Student: The target is a stress-response A/B barrel domain-containing protein from the Terrabacteria group, and the binder is a nanobody. Both are numbered straight along the chain, not by an antibody scheme.
Target sequence: MADARVLRVLLSSRRAGAPTGKQSVVLQHVVLFAFPADLSGEDAAEMRRQITAWPEEIGGITTLRFGSDITGERTRGHQYLLHMEFDDVDALHRYQKHPVHQRFLQWVLERECVPLAFDYQLDDSTVIPVR
Starting nanobody: QVQLQESGGGLVQPGGSLRLSCAASGRIFGIYAASWFRQAPGKEREFVAVAVNYLGMTFYADSVQGRFTVSRDDAKNTVYLQMNSLKPEDTAVYYCAIRALVPGGGYEYYWGQGTQVTVSA

Structure prediction before any mutation:
């Protein structure tokens, strides 16, 4: 989040009704996908096509990144990573229940995928500016 | 060393029902997904149903939707497939497949030997 002065040089922290503490908490949804064998080129392209269409088909996705592992080390059988951001847990749950997402989940499970998900909230303590 | 044993197959008339069971033995730290696949003579193995450990979710191939029900009993490490309104095209060897957590992290995929289901008049 780009309120660079959440660290309190801004406008608002001393005024009646001004918010205190952190500005916003962005939910991070990270999923690793493990297929027992590498997907065919056709299936890999289909997976990518489905995922990249989600921002237009499913509301509430504020950021989406999808990639393939390039080093092949310590992956424990995972070949793909999806990283999404949502405004809150309610938005994540609406995405999870959405029919488009449910069809995708079935699509990967039919191919014997094991999705591993990790959800966390981004706040000041987890964002370290690096010069 | 996890081993899977299917049971409950057999010969049944069209419209009949069968219930398949798949029992897992050995040390299992958790079953993520339990699936049924089937293979008819001369065809590739195809997905039938899956039960995942997340929110009780189940998914079915279109050809069996509404007729088959997959369920799991994690306390017994057992997976079931209830097959109703059976048709001749359901004739196949049915395989249980389990994705389970193993020591040291990660998942392994286990297959049973299969059980024959034959639907004919």
């Amino acid at each position: 989040m780009a309120d660079a002065r959440v660290l309190r040089v801004l406008l608002s922290s001393r005024r009646a009704g001004a918010p205190t503490g952190k500005q916003s908490v962005v939910l991070q949804h990270v999923v690793l996908f493990a297929f027992p064998a590498d997907l065919s080129g056709e299936d890999a392209a289909e997976m990518r096509r489905q995922i990249t269409a989600w921002p237009e088909e499913i509301g509430g996705i504020t950021t989406l990144r999808f990639g393939s592992d390039i080093t092949g080390e310590r992956t424990r059988g995972h070949q793909y990573l999806l990283h999404m951001e949502f405004d809150d847990v309610d938005a994540l749950h609406r995405y999870q229940k959405h029919p488009v997402h449910q069809r995708f989940l079935q699509w990967v499970l039919e191919r014997e995928c094991v999705p591993l998900a990790f959800d966390y909230q981004l706040d000041d303590s987890t964002v370290i500016p690096v010069r | 060393q996890v081993q899977l044993q299917e049971s409950g197959g057999g010969l049944v008339q069209p419209g009949g029902s069968l219930r398949l069971s798949c029992a897992a033995s050995g040390r299992i730290f958790g079953i993520y997904a339990a699936s049924w696949f089937r293979q008819a003579p001369g065809k590739e193995r195809e997905f039938v149903a899956v039960a995942v450990n997340y929110l009780g979710m189940t998914f079915y191939a279109d050809s069996v939707q509404g007729r088959f029900t997959v369920s799991r009993d994690d306390a017994k490490n057992t997976v079931y497939l209830q097959m109703n309104s059976l048709k001749p095209e359901d004739t196949a060897v049915y395989y249980c497949a389990i994705r389970a957590l193993v020591p040291g992290g990660g998942y392994e995929y286990y297959w049973g030997q299969g059980t024959q289901v034959t639907v004919s008049a």
How does this design sit on the target?

Tutor: It leans on a helical stretch of the target, roughly H93 to E110, and on the segment just after it, E112 to P115. From the nanobody's CDR2, V50 and V52 rest against the target's L109, and F59 covers L105, Q106 and L109. From CDR1, Y32 meets V114 and P115. In CDR3, R99 reaches E112, V114 and the backbone of C113, Y107 lies on V114, and Y109 lies on E112. Keep in mind that nothing here is measured: the structures are computed, and each effect comes from comparing a structure prediction model's interface scores between designs.

Student: Take L55F first. What does L55 do in CDR2?

Tutor: L55 has no lasting contact with the target. With phenylalanine there, predicted affinity rises, so L55F joins the baseline. F55 now lies against the target's H93, Q96 and K97, and neighbouring Y54 gains contact with H101, while a backbone H-bond from G104 to R76 disappears. The likely reason is that the larger aromatic side chain covers a patch of helix that leucine leaves open.

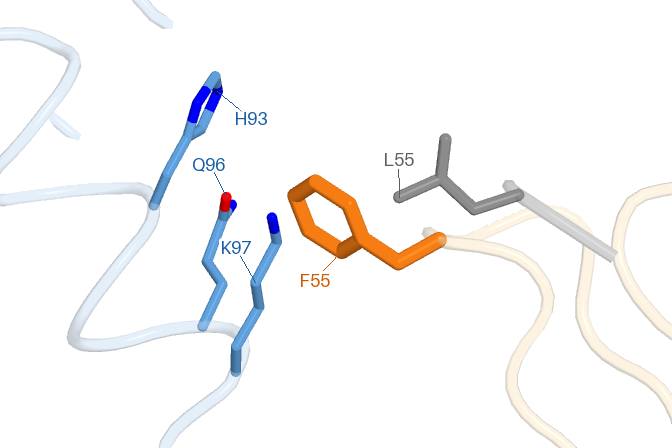
Close-up of L55F, with the old side chain in gray, the new one in orange and the target's H93, Q96 and K97 in blue. Throughout, dashed lines are the polar contacts of just the one model drawn; only those that persist from model to model count as bonds in the text.

Student: Now a double mutant, F55W/F59L. F55 covers H93, Q96 and K97, and F59 covers Q102, L105, Q106 and L109. What happens when both change?

Tutor: Predicted affinity falls sharply, and the baseline stays put. The model no longer places the nanobody with confidence, so there are no new contacts to read. Since both edits arrive together, the drop can't be assigned to either one.

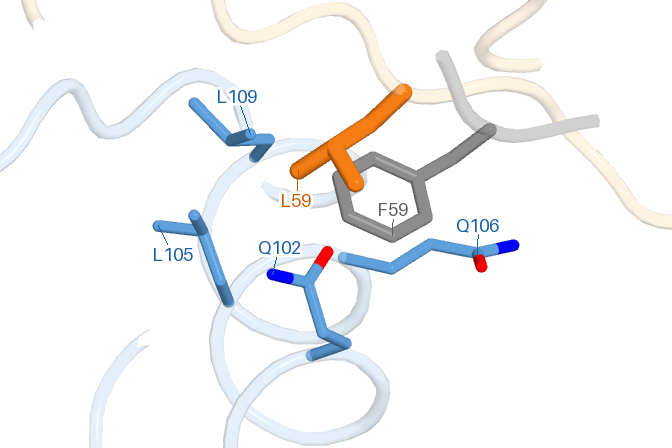
Close-up of F59L, with the target's Q102, L105, Q106 and L109.

Student: What about F55G alone, at the residue that meets H93, Q96 and K97?

Tutor: This one also brings a sharp fall in predicted affinity, and F55 is kept. The docked arrangement becomes uncertain. Glycine has no side chain to cover the helix, which probably explains the loss.

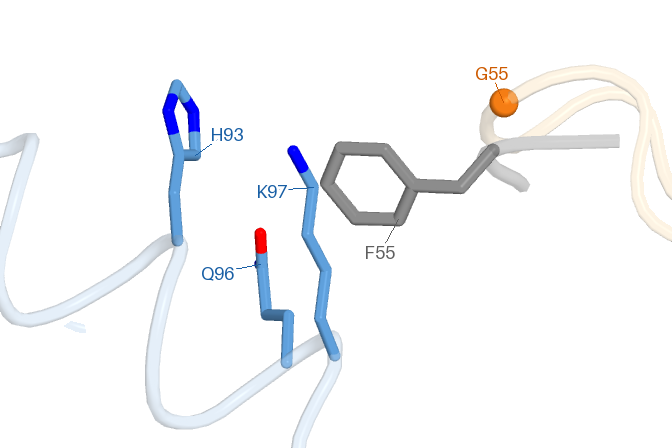
Close-up of F55G, with the target's H93, Q96 and K97.

Student: Next to it in space is V50, also in CDR2, which touches the target's L109. How does V50W do?

Tutor: Badly, by the prediction: affinity falls sharply and the baseline is unchanged. The model can't settle on a placement. Tryptophan is far larger than valine, so a plausible inference is that this spot lacks room for it.

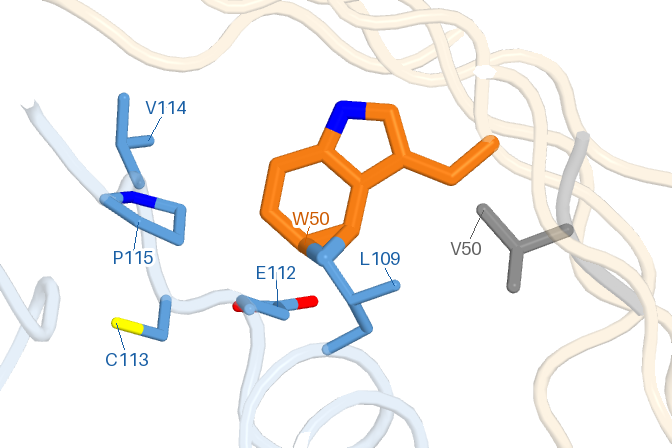
Close-up of V50W, with the target's L109, E112, C113, V114 and P115.

Student: Then Y54E/F55G. Y54 H-bonds to Q96 and also touches H101 and L105, while F55 has its usual place over H93, Q96 and K97.

Tutor: Predicted affinity drops steeply, and neither edit is kept. Again the interface can't be modelled reliably. F55G alone gives a similarly large drop, so it could account for this result, which therefore says little about Y54E.

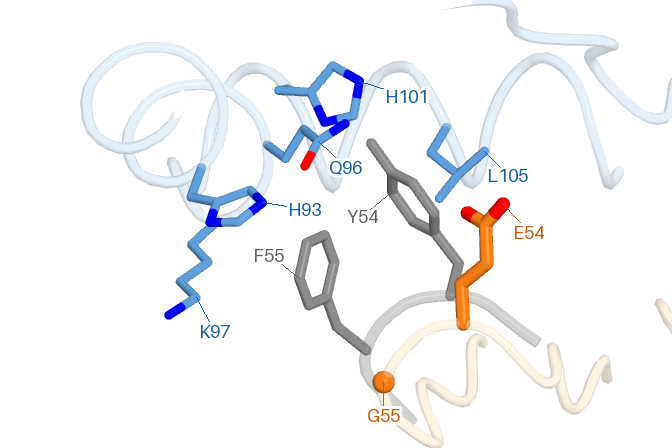
Close-up of Y54E/F55G, with the target's H93, Q96, K97, H101 and L105.

Student: Another pair, F55S/Y109W. Here F55 loses its ring, and Y109 in CDR3, which rests on E112, gets a bigger one.

Tutor: The mutant suffers a large predicted loss of affinity, so the baseline holds. No dependable contacts remain to compare. Serine is small and polar, a poor stand-in for phenylalanine's broad surface, but the pairing leaves the share due to Y109W unknown.

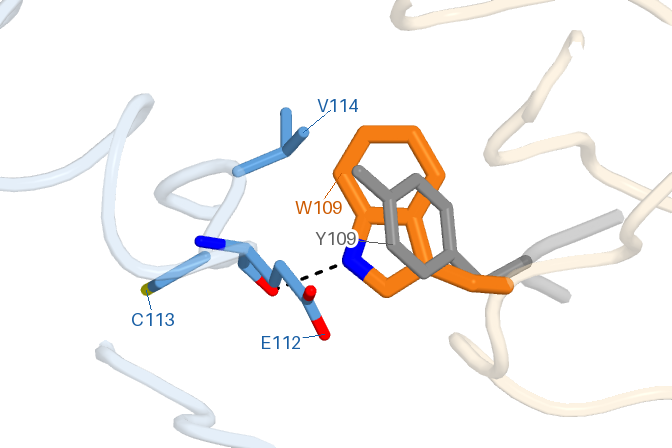
Close-up of Y109W, with the target's E112, C113 and V114.

Student: Staying in CDR3, consider Y107L/Y109I. Y107 only grazes V114, and Y109 rests on E112.

Tutor: Predicted affinity rises, and both edits enter the baseline. L107 and I109 now both sit against V114. The side chain of R99 H-bonds to the backbone of L109 and C113 instead of E112, and it also lies along L109, though V52 and F59 lose their contact with that leucine. Aliphatic side chains suit a nonpolar valine, which may be why the pair helps, but the two edits can't be credited separately.

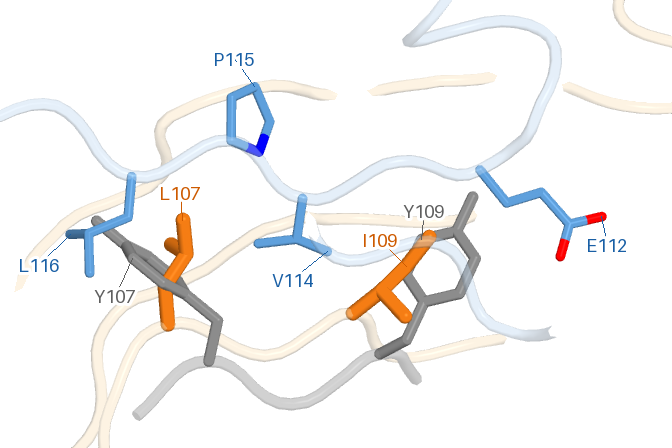
Close-up of Y107L/Y109I, with the target's E112, V114, P115 and L116.

Student: Does I109W, tried on that new baseline, do more with the V114 contact?

Tutor: It makes more contacts of its own, yet predicted affinity falls, and I109 stays. W109 touches both E112 and V114 and H-bonds to the backbone of E112, while V52 and F59 return to L109. Against that, R99 loses its H-bonds to the backbone of L109 and C113. Perhaps the bulky ring system disturbs R99's arrangement, at a cost its own contacts don't repay.

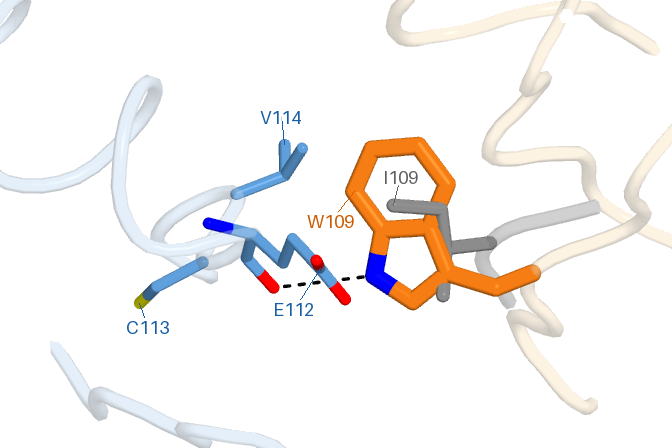
Close-up of I109W, with the target's E112, C113 and V114.

Student: Now Y54E by itself. In the current baseline, Y54 just brushes L105.

Tutor: Predicted affinity rises, and Y54E is carried forward. E54 makes only a glancing contact with Q96, so the listed contacts don't explain the gain. The glutamate adds a negative charge not far from the target's K97, but no salt bridge is modelled, so that remains a guess.

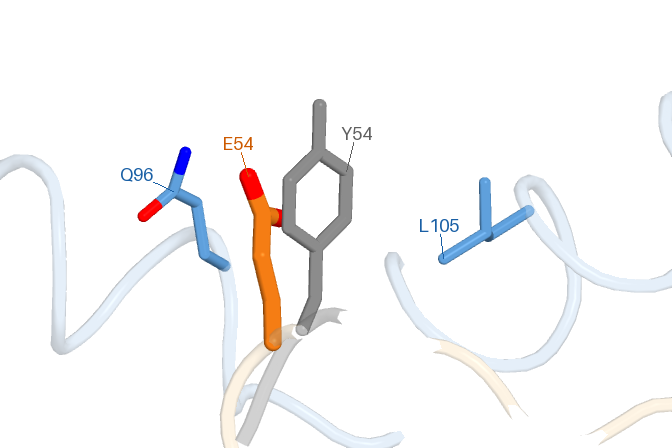
Close-up of Y54E, with the target's Q96 and L105.

Student: In CDR1, Y32 rests on P115. What does Y32N do?

Tutor: It causes a sharp fall in predicted affinity, leaving the baseline as it was. N32 keeps no lasting contact with the target. Asparagine lacks the ring that covered P115, but whether losing that one contact accounts for so large a drop is unclear.

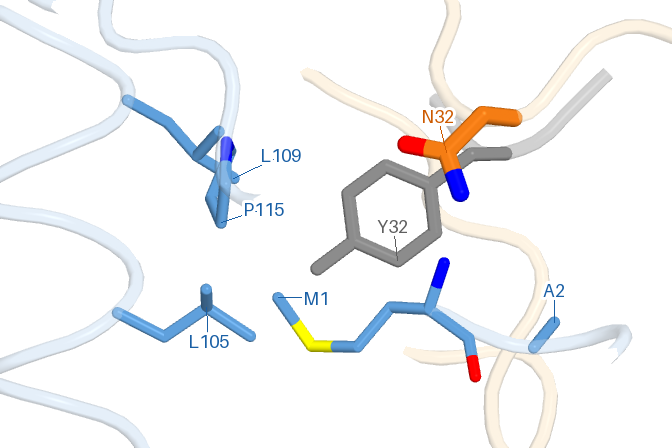
Close-up of Y32N, with the target's M1, A2, L105, L109 and P115.

Student: And F59D, at the CDR2 residue that lies over Q102, L105 and Q106?

Tutor: Predicted affinity plunges, and F59 remains. The model loses confidence in how the two proteins meet. Aspartate is small and charged, a likely poor match for a place where an aromatic ring covers L105.

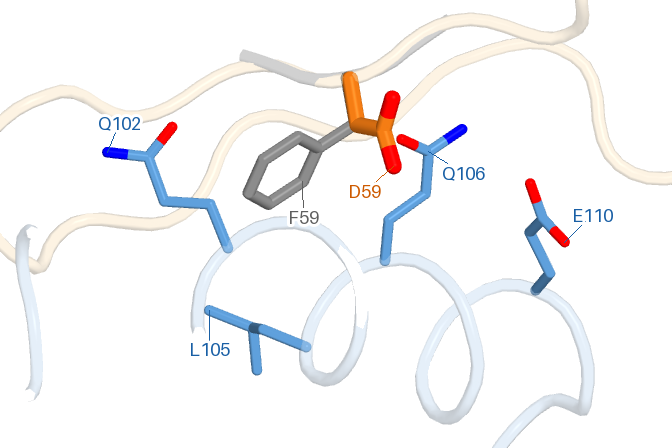
Close-up of F59D, laid onto the earlier design's pose, with the target's Q102, L105, Q106 and E110.

Student: I109 sits on V114, with the acidic E112 close by. Would I109K exploit that charge?

Tutor: It does form a salt bridge with E112, but predicted affinity still falls sharply, and isoleucine stays. K109 gives up the contact with V114, although Y32 picks that residue up, and R99 again loses its hold on L109 and C113. The inference is that one salt bridge doesn't make up for these losses.

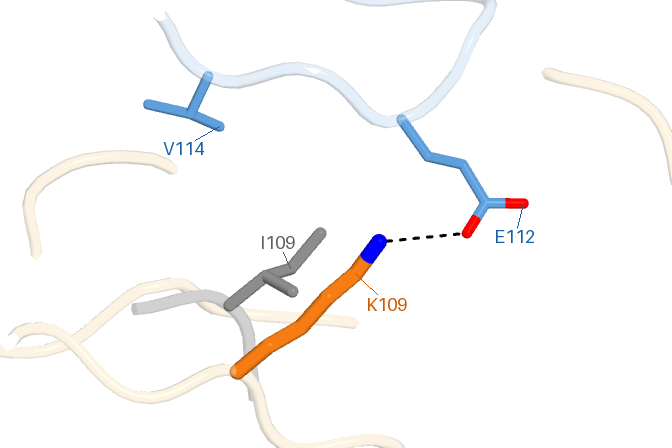
Close-up of I109K, with the target's E112 and V114.

Student: How about V52R? V52 has only slight contact with L109.

Tutor: Slight or not, the position matters in the prediction: affinity falls sharply and the edit is dropped. No trustworthy placement comes out. Arginine is long and charged, so it probably fits poorly where a small nonpolar residue faces a leucine.

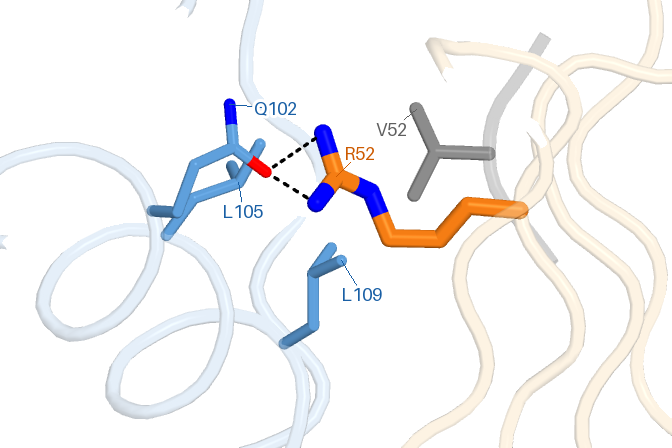
Close-up of V52R, with the target's Q102, L105 and L109.

Student: F59E puts a longer acid than aspartate over Q102, L105 and Q106. Does the extra length change anything?

Tutor: Not for the better. Predicted affinity falls sharply here as well, with no reliable pose, and F59 is retained. Glutamate, like aspartate, brings a charge to a largely hydrophobic contact, which is the probable problem.

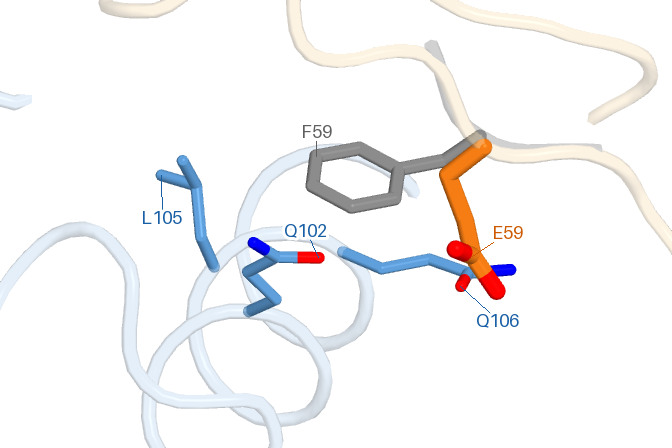
Close-up of F59E, laid onto the earlier design's pose, with the target's Q102, L105 and Q106.

Student: Back to Y32 and its contact with P115, this time with Y32T.

Tutor: Predicted affinity stays about the same, so the baseline doesn't change. T32 has no lasting contact with the target, though L107 gains one with L116. N32 loses the P115 contact too, yet falls sharply, so that loss alone can't explain the difference between them.

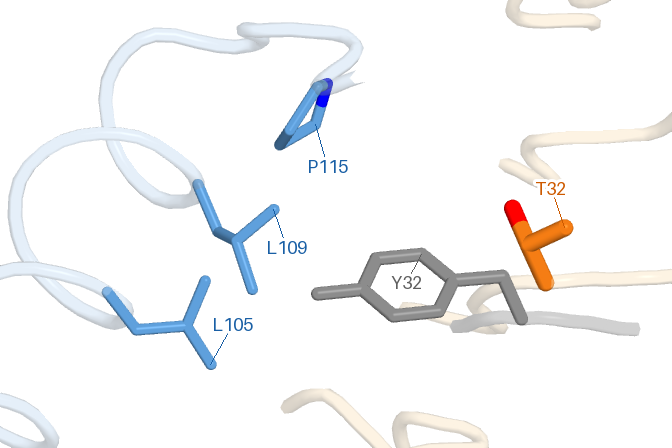
Close-up of Y32T, with the target's L105, L109 and P115.

Student: And F55H/F59Y, which alters both CDR2 aromatics, one over H93, Q96 and K97 and the other over Q102, L105 and Q106?

Tutor: Predicted affinity falls sharply, and both phenylalanines stay. The interface is no longer modelled with confidence. Both new side chains are more polar than phenylalanine, which may hurt, but the pair doesn't show which edit matters more.

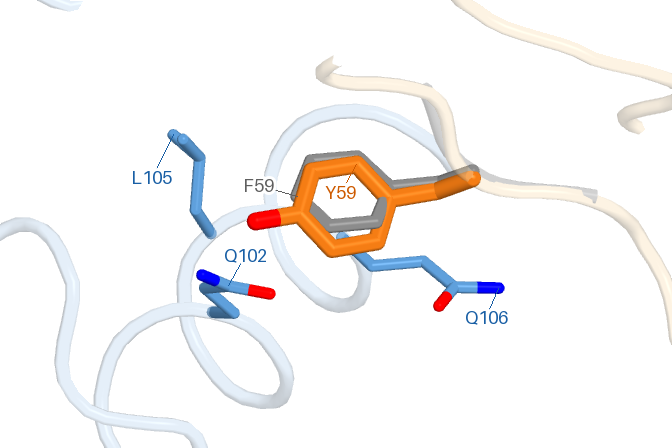
Close-up of F59Y, laid onto the earlier design's pose, with the target's Q102, L105 and Q106.

Student: So which design stands at the end?

Tutor: The one carrying L55F, Y107L/Y109I and Y54E. Its predicted affinity is far higher than the starting design's, and its interface is modelled with confidence.
Final nanobody: QVQLQESGGGLVQPGGSLRLSCAASGRIFGIYAASWFRQAPGKEREFVAVAVNEFGMTFYADSVQGRFTVSRDDAKNTVYLQMNSLKPEDTAVYYCAIRALVPGGGLEIYWGQGTQVTVSA

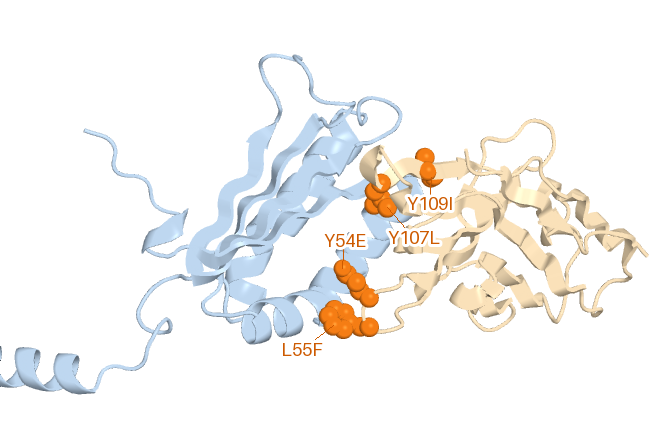
The whole final complex, with the target in pale blue, the nanobody in pale orange and the side chains that differ from the start as orange spheres.

Student: What does this target want from a binder, then?

Tutor: The predictions favor a nonpolar CDR2 face against the helix. Position 55 wants phenylalanine over H93, Q96 and K97: leucine does less well and glycine fails, while tryptophan, serine and histidine were tried only alongside other edits. Position 59 wants phenylalanine over Q102, L105 and Q106. Acids there are strongly disfavored, and leucine and tyrosine remain unresolved. Near the target's L109, keep valine at 50 and 52, avoiding tryptophan at the first and arginine at the second.

Student: And CDR3?

Tutor: Aliphatic residues at 107 and 109 suit V114, though their gain came as a pair. At 109, isoleucine is preferred to tryptophan and, by a wider margin, to lysine. Both of those replacements cost R99 its H-bonds to the backbone of L109 and C113, so R99's arrangement looks worth protecting, even though R99 itself was never varied. The final model also pairs E108 with R76 and R45 with E112, which are sensible charge matches but untested ones.

Student: That leaves 54 and 32.

Tutor: Glutamate is favored over tyrosine at 54, for reasons the contacts don't show. At 32, tyrosine and threonine come out about equal while asparagine is strongly disfavored, so avoid asparagine without assuming the ring is essential. All of this is predicted, and whether any of these designs really binds is unknown.